Scientist: How does a small helical binder fit a surface that mixes aromatic rings with acidic and polar side chains? It has to cover greasy groups without depriving polar ones of partners. Our target is Protein SENSITIVITY TO RED LIGHT REDUCED 1, from Pentapetalae.

Target: MQICMKKLEMSQFFLNLLDEIQTPEMMNYFHRVLSSELKMKMVIYGIGSIESYESPRLQLSLAILLKRKFNWIGDIEVFDPILSATESRVLEALECSVLSINEQGRRQAEKPTMFFMPHCEAELYDNLLQANWEARLLNCTVLFGNSFETYKQHLSEYKNSAIVDSTRHILAVRKFTDEFRIKTISDTYFSAFHDSSWHFFRPVLETELQLSNL

Starting minibinder: GSAEIKRMQKQVDEIEEALFAESFTPEDLVKFYLIIRKNLKILMDADDDDNKVSNRVFLRLLSAHSIVYHHLEHYVENNSDELAKRISAILKS

Predicted complex (target, then binder):
Amino acid sequence: MQICMKKLEMSQFFLNLLDEIQTPEMMNYFHRVLSSELKMKMVIYGIGSIESYESPRLQLSLAILLKRKFNWIGDIEVFDPILSATESRVLEALECSVLSINEQGRRQAEKPTMFFMPHCEAELYDNLLQANWEARLLNCTVLFGNSFETYKQHLSEYKNSAIVDSTRHILAVRKFTDEFRIKTISDTYFSAFHDSSWHFFRPVLETELQLSNL
Amino acid sequence: GSAEIKRMQKQVDEIEEALFAESFTPEDLVKFYLIIRKNLKILMDADDDDNKVSNRVFLRLLSAHSIVYHHLEHYVENNSDELAKRISAILKS
């Protein structure tokens, strides 16, 4: 983990990502989600096996480096049902709290929360959105994960009810979502971060949000 | 039917394992792409929306398709060799 984090920290990929986050436009979105709070909690779902695979190690490394770089990112909570006891001890040594209960992604953002969910299954994003399907909760939510545009493209190409059933909230929330795709062109981080976006949710009227879920 | 779904499950299991382990070549990705497209067409033509097993296999294939497509697109964007040209043509078909 230490070597992986050091290489990532020095990479052009990470430096570009930091520059994008710090643009006035992106910082305006983060400040709106933070509102009057000093910090947002980070919740990591679906990170996978950091012992066995490089992409999970790079994804975790990014999350930790972001917390170290930005004082407005608070405590990190992590859950994945496949984490070993050894992996949980590594996470705790990296100052992450390992959750014991499988909420299936249904965590409500009662306070500003960054959900860090790279390369998760669509159902997990959909569960998160369903649990936060209120204007107040969505306004407290930032999601780093697979681009929602990908799921719209799948429905357009295949028109299958299984897609609708697994991505209902993803598809419904898209019209209220401002998405910022990260760049992975021609570098060693493509496998870990392809198709990844920051997702921010525009303030909406409660009635408009509830009608979109029909 | 059932034997065909079992075959698809085995194929998607193998593709997912290779993708997750990042143990593949560009030529492996082409093979995966063609297998996935064939299986997606078979499931779409079967018109069996209410079959839970078929729907789960369909969603797994679609997720794998997205990953394979992105890797192949990345290869085409960053290479100009004969393989990149062949991949570009396959992605357009």

Colleague: Every structure and binding outcome here comes from a model's prediction of the interface, not from measurement. Each mutant is built on the current lead and compared with it.

Scientist: What about leucine in place of His74, which lies on binder helix 3 against target Ile185 and Phe190?

Colleague: It scores below the starting design, and the model cannot place the binder reliably. Hydrophobic bulk alone apparently cannot replace this polar ring.

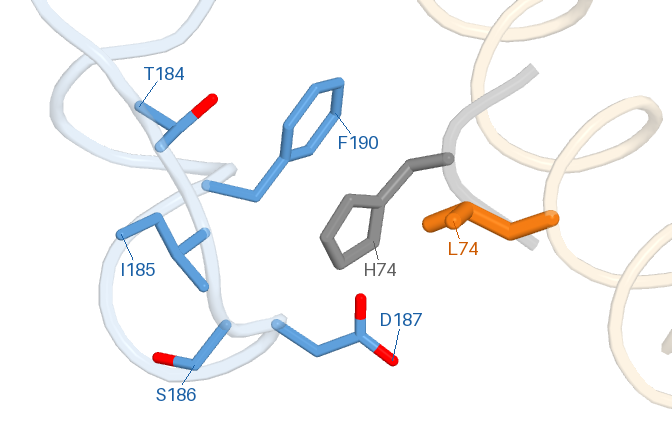
Leucine in place of His74 near target Ile185, Asp187 and Phe190, with the old side chain gray, the new one orange and target residues blue. In every panel, a dashed line is a polar contact in that particular model; the text follows the consensus of the predictions, so the two can differ.

Scientist: And histidine in place of Ser63, a helix 3 residue with no consistent target contact?

Colleague: Predicted affinity rises sharply, making this the current lead. His63 rests against target Glu121, while binder Asp47 gains contact with target Asn160 and hydrogen bonds to Ser161. The ring probably spans a gap that serine cannot.

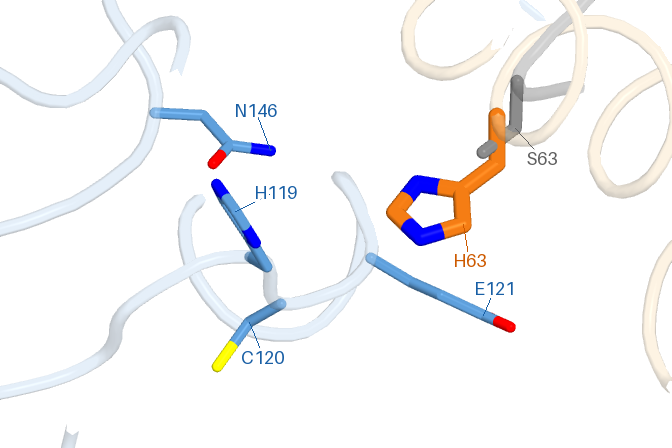
Histidine in place of Ser63, with target His119, Cys120 and Glu121.

Scientist: On helix 1, Phe20 leans on target Tyr53. What does arginine do in its place?

Colleague: It is predicted to be helpful and is carried forward. Arg20 still meets Tyr53, binder Glu16 nears the like-charged target Glu121, and binder Leu62 leaves target His154. These contacts don't explain the gain.

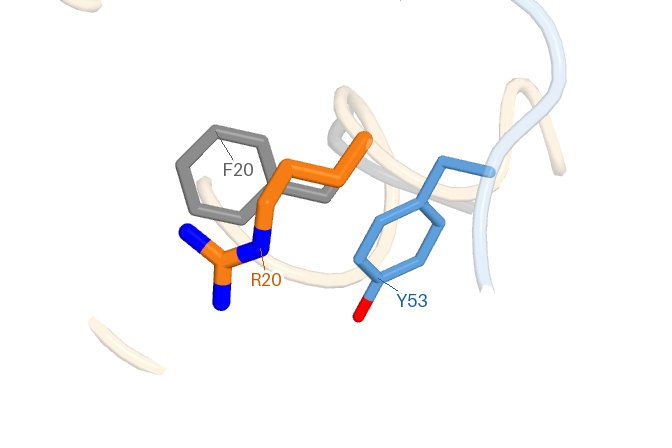
Arginine in place of Phe20, beside target Tyr53.

Scientist: Binder loop residue Glu22 hydrogen-bonds to target Ser55 and Ser191 but sits near the acidic Glu54. Suppose glycine takes its place?

Colleague: The predicted effect is negative. Glycine makes no lasting contact, though others form elsewhere. Losing the serine hydrogen bonds may cost more than relieving the repulsion saves.

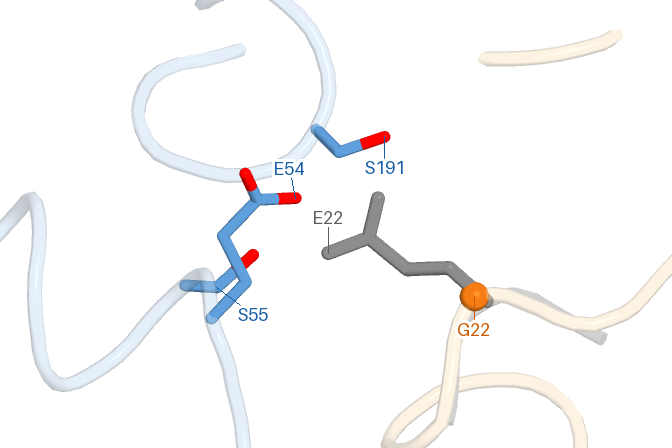
Glycine in place of Glu22, with target Glu54, Ser55 and Ser191.

Scientist: How about glutamine in place of Tyr69, which lies against target His154 from helix 3?

Colleague: That mutant is expected to be a much weaker binder. Glutamine only grazes His154, and helix 2 loses contacts with target Lys159 and Asn160. The broad aromatic ring likely provides support that a flexible amide cannot.

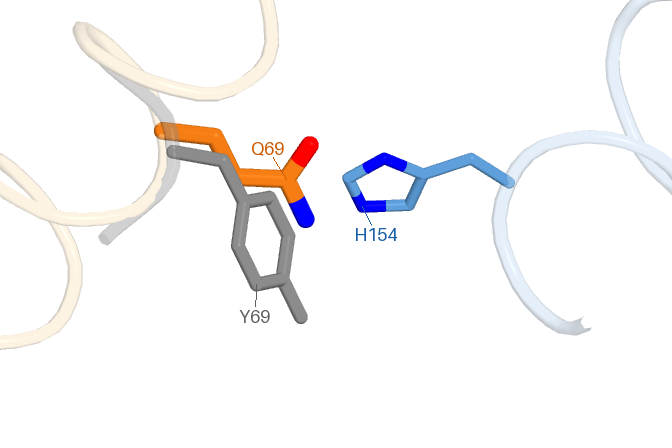
Glutamine in place of Tyr69, beside target His154.

Scientist: Nearby, binder His71 touches target Phe190 and Ser191. What if asparagine replaces it?

Colleague: Predicted affinity falls. Asparagine keeps Phe190 but loses Ser191, perhaps because it is too small to cover both.

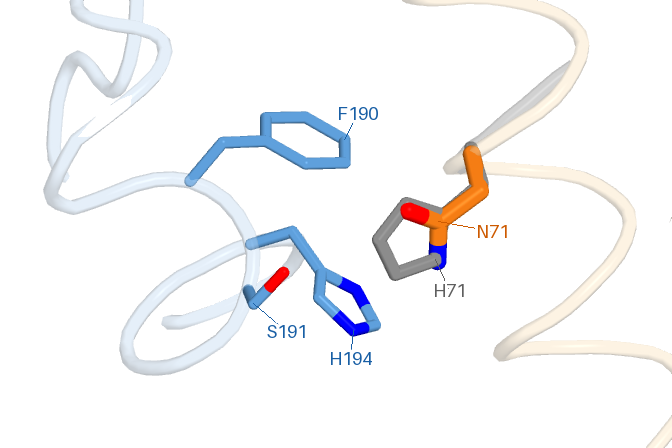
Asparagine in place of His71, with target Phe190, Ser191 and His194.

Scientist: Leu43, on helix 2, hydrogen-bonds through its backbone to target Asn160. How does serine fare in its place?

Colleague: It scores below the current lead. The backbone bond survives, but binder Met44 and Asp47 lose contacts with the target loop from Lys159 to Ser161. Leucine may help position its neighbours.

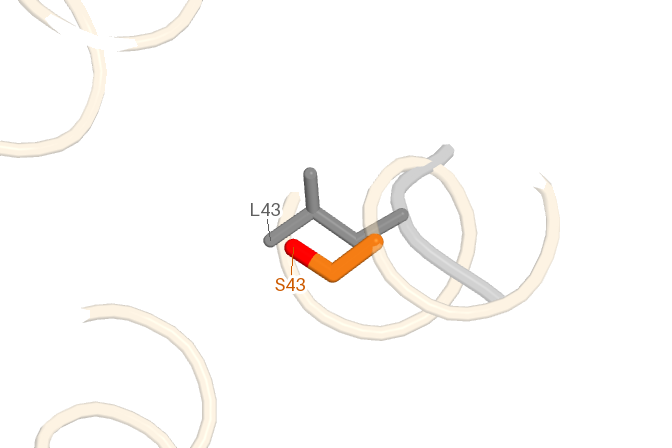
Serine in place of Leu43, with no target residue near enough to show.

Scientist: Consider two helix 3 changes, histidine in place of Arg56 and asparagine in place of Leu59. The arginine forms a salt bridge with target Glu121, and the leucine touches target Ala162 and Ser166.

Colleague: Together they are predicted to be very harmful, and no dependable bound arrangement emerges. Losing the charge pair or making a greasy contact polar could each be responsible.

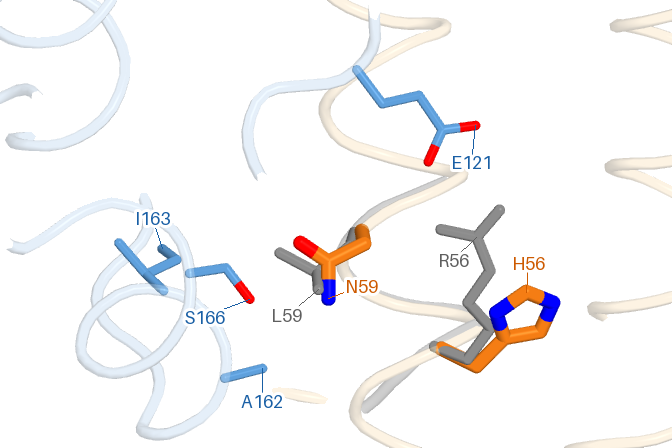
Histidine in place of Arg56 and asparagine in place of Leu59, overlaid on the earlier design's pose near target Glu121, Ala162 and Ser166.

Scientist: What about isoleucine in place of Arg37, on helix 2, which only brushes target Tyr158?

Colleague: Predicted affinity falls steeply, and the binder's placement becomes uncertain. So faint a contact doesn't account for that.

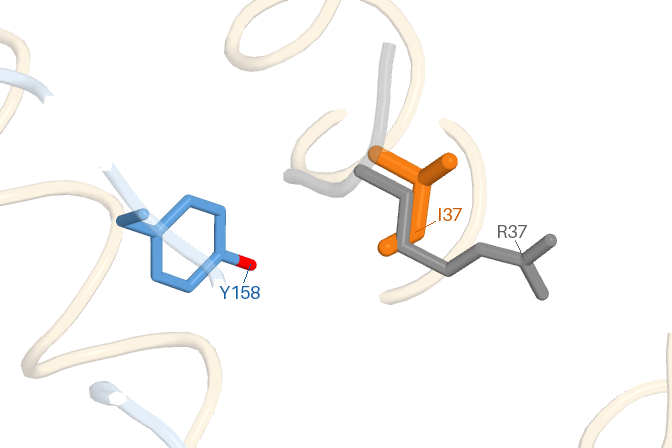
Isoleucine in place of Arg37, beside target Tyr158.

Scientist: Suppose tyrosine goes in place of both Glu22 and Ser66. Glu22 has its bonds to the target serines, while Ser66, on helix 3, skims target Thr150, His154 and Asp195.

Colleague: The mutant scores far below the current lead. Tyr22 touches Ser191 without the hydrogen bonds, Tyr66 meets Thr150, and contacts with target Lys159 and Asn160 disappear. Lost bonds, crowding at position 66, or both could be the cause.

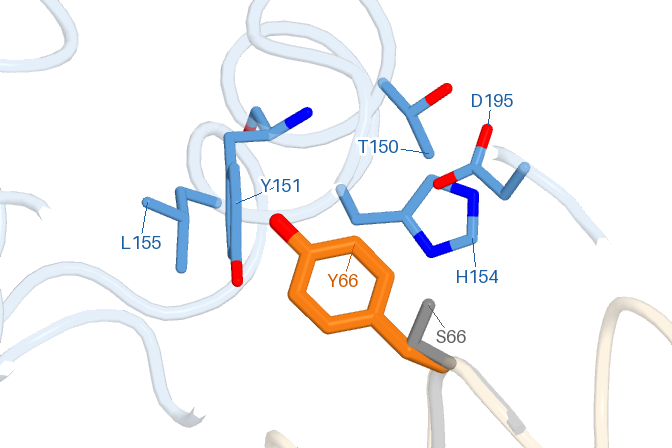
Tyrosine in place of Ser66, with target Thr150, His154 and Asp195.

Scientist: And proline in place of Asp49 with phenylalanine in place of Leu62? Asp49, in a loop, hardly reaches target Ser161, while Leu62, on helix 3, contacts target Tyr158 and Ile163.

Colleague: The predicted effect is strongly positive, and both changes join the current lead. Pro49 settles against Ser161. Phe62 keeps leucine's partners and adds target Tyr151, His154 and Leu155, while binder His63 gains a hydrogen bond to the backbone of target His119. The ring plausibly fills a hydrophobic hollow and proline may stiffen the loop, but their contributions can't be separated.

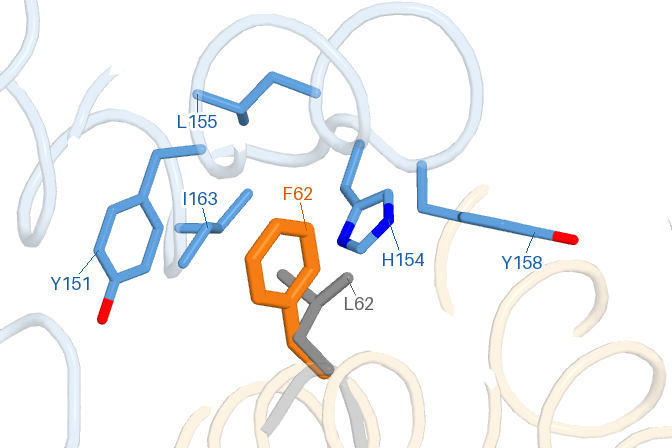
Phenylalanine in place of Leu62, among target Tyr151, His154, Leu155, Tyr158 and Ile163.

Scientist: Binder His74 now hydrogen-bonds to target Asp187 and touches Phe190. What happens with glutamate in its place?

Colleague: It is predicted to be very harmful, leaving no trustworthy picture of the complex. A carboxylate would probably repel Asp187, where histidine can donate a hydrogen bond.

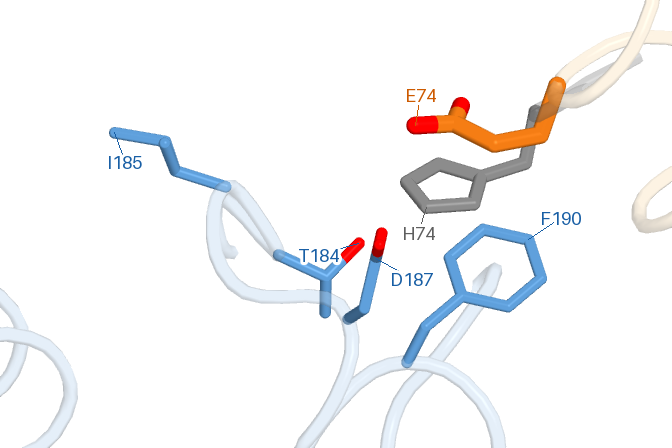
Glutamate in place of His74, with target Ile185, Asp187 and Phe190.

Scientist: What about arginine in place of that same His74, together with leucine in place of Phe62, the ring nestled between target Tyr151 and Ile163?

Colleague: This is expected to be a far weaker binder, and the model settles on no reliable docking. Leucine presumably gives up packing, and arginine may fit poorly despite its suitable charge. Neither can be blamed alone.

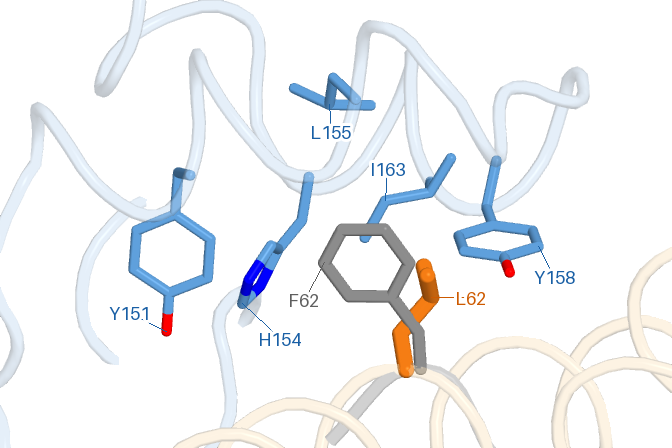
Leucine in place of Phe62, overlaid on the earlier design's pose near target Tyr151, His154, Tyr158 and Ile163.

Scientist: His65, on helix 3, rests on target His154 and Tyr158. How does glutamate do in its place?

Colleague: It is predicted to be harmless but no better, so the current lead stands. Glu65 keeps both contacts and hydrogen-bonds to both residues. That may be offset by its closeness to target Glu157 and by binder Tyr69 leaving His154.

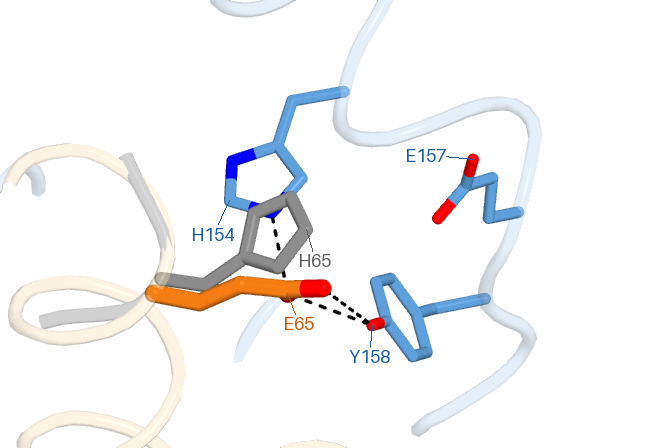
Glutamate in place of His65, with target His154, Glu157 and Tyr158.

Scientist: And arginine in place of Phe58, which lies on helix 3 against target Tyr158, Asn160 and Ile163?

Colleague: The predicted effect is strongly negative. Arginine retains only Asn160, and other binder residues lose packing against target Ser161 and Ala162. A charged group seems ill suited to this greasy patch.

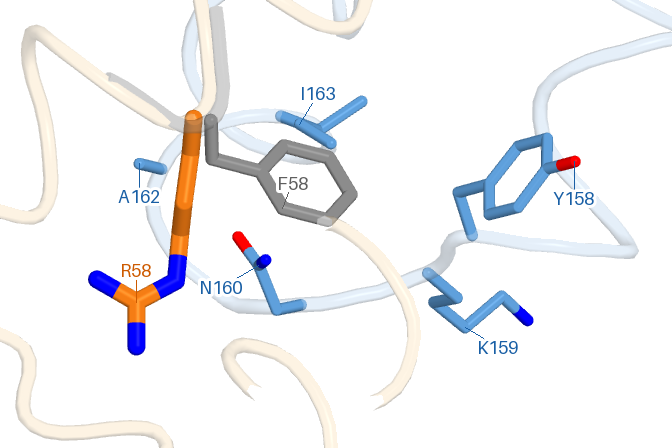
Arginine in place of Phe58, with target Tyr158, Asn160 and Ile163.

Scientist: What of tryptophan in place of Arg20, beside target Tyr53, with methionine in place of His65, beside target His154 and Tyr158?

Colleague: Predicted affinity is about unchanged, and neither change is kept. Trp20 touches Tyr53 and also target Pro56, though binder Glu17 loses Tyr53. Met65 keeps histidine's partners. Both positions appear tolerant, unless opposing effects cancel.

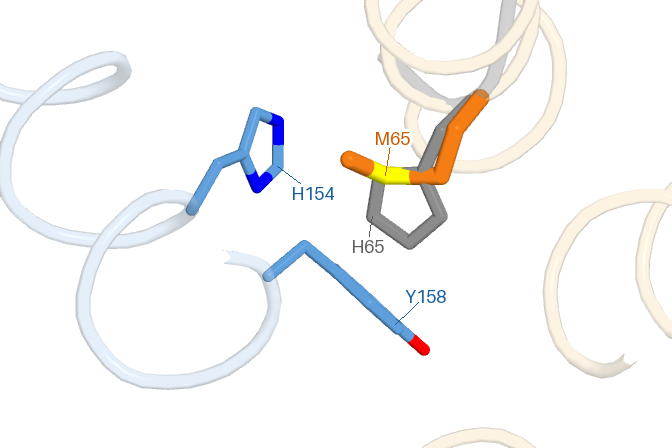
Methionine in place of His65, with target His154 and Tyr158.

Scientist: Which design comes out best overall?

Colleague: The one carrying arginine in place of Phe20, proline in place of Asp49, phenylalanine in place of Leu62 and histidine in place of Ser63. It is expected to be a much stronger binder than the start, and its interface is confidently modelled.

Its sequence: GSAEIKRMQKQVDEIEEALRAESFTPEDLVKFYLIIRKNLKILMDADDPDNKVSNRVFLRLFHAHSIVYHHLEHYVENNSDELAKRISAILKS

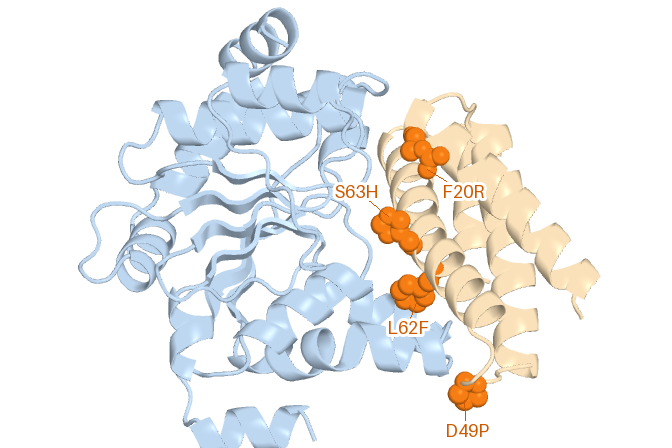
The whole final complex, with the target pale blue, the binder pale orange and side chains that differ from the start as orange spheres.

Scientist: So what does this target want from a binder?

Colleague: The predictions favor an interface carried by helix 3, with aromatic Phe58 and Phe62 and hydrophobic Leu59 covering the target patch around Tyr158 and Ile163. Acidic target residues are best met by basic or hydrogen-bonding side chains: binder Arg56 and His63 at Glu121, and binder His74 at Asp187. Rings are also favored at binder positions 69 and 71. Beyond that helix, the preferred binder has Arg20, Glu22, Arg37, Leu43 and Pro49, though the evidence for positions 49, 56, 59 and 62 comes only from paired changes. Position 65 accepts varied side chains.

The predictions argue against arginine at 58, leucine or glutamate at 74, small amides at 69 and 71, giving up the hydrogen bonds at 22, and possibly bulk at 66. They also warn against assuming that a side chain is free to change because it makes little contact with the target.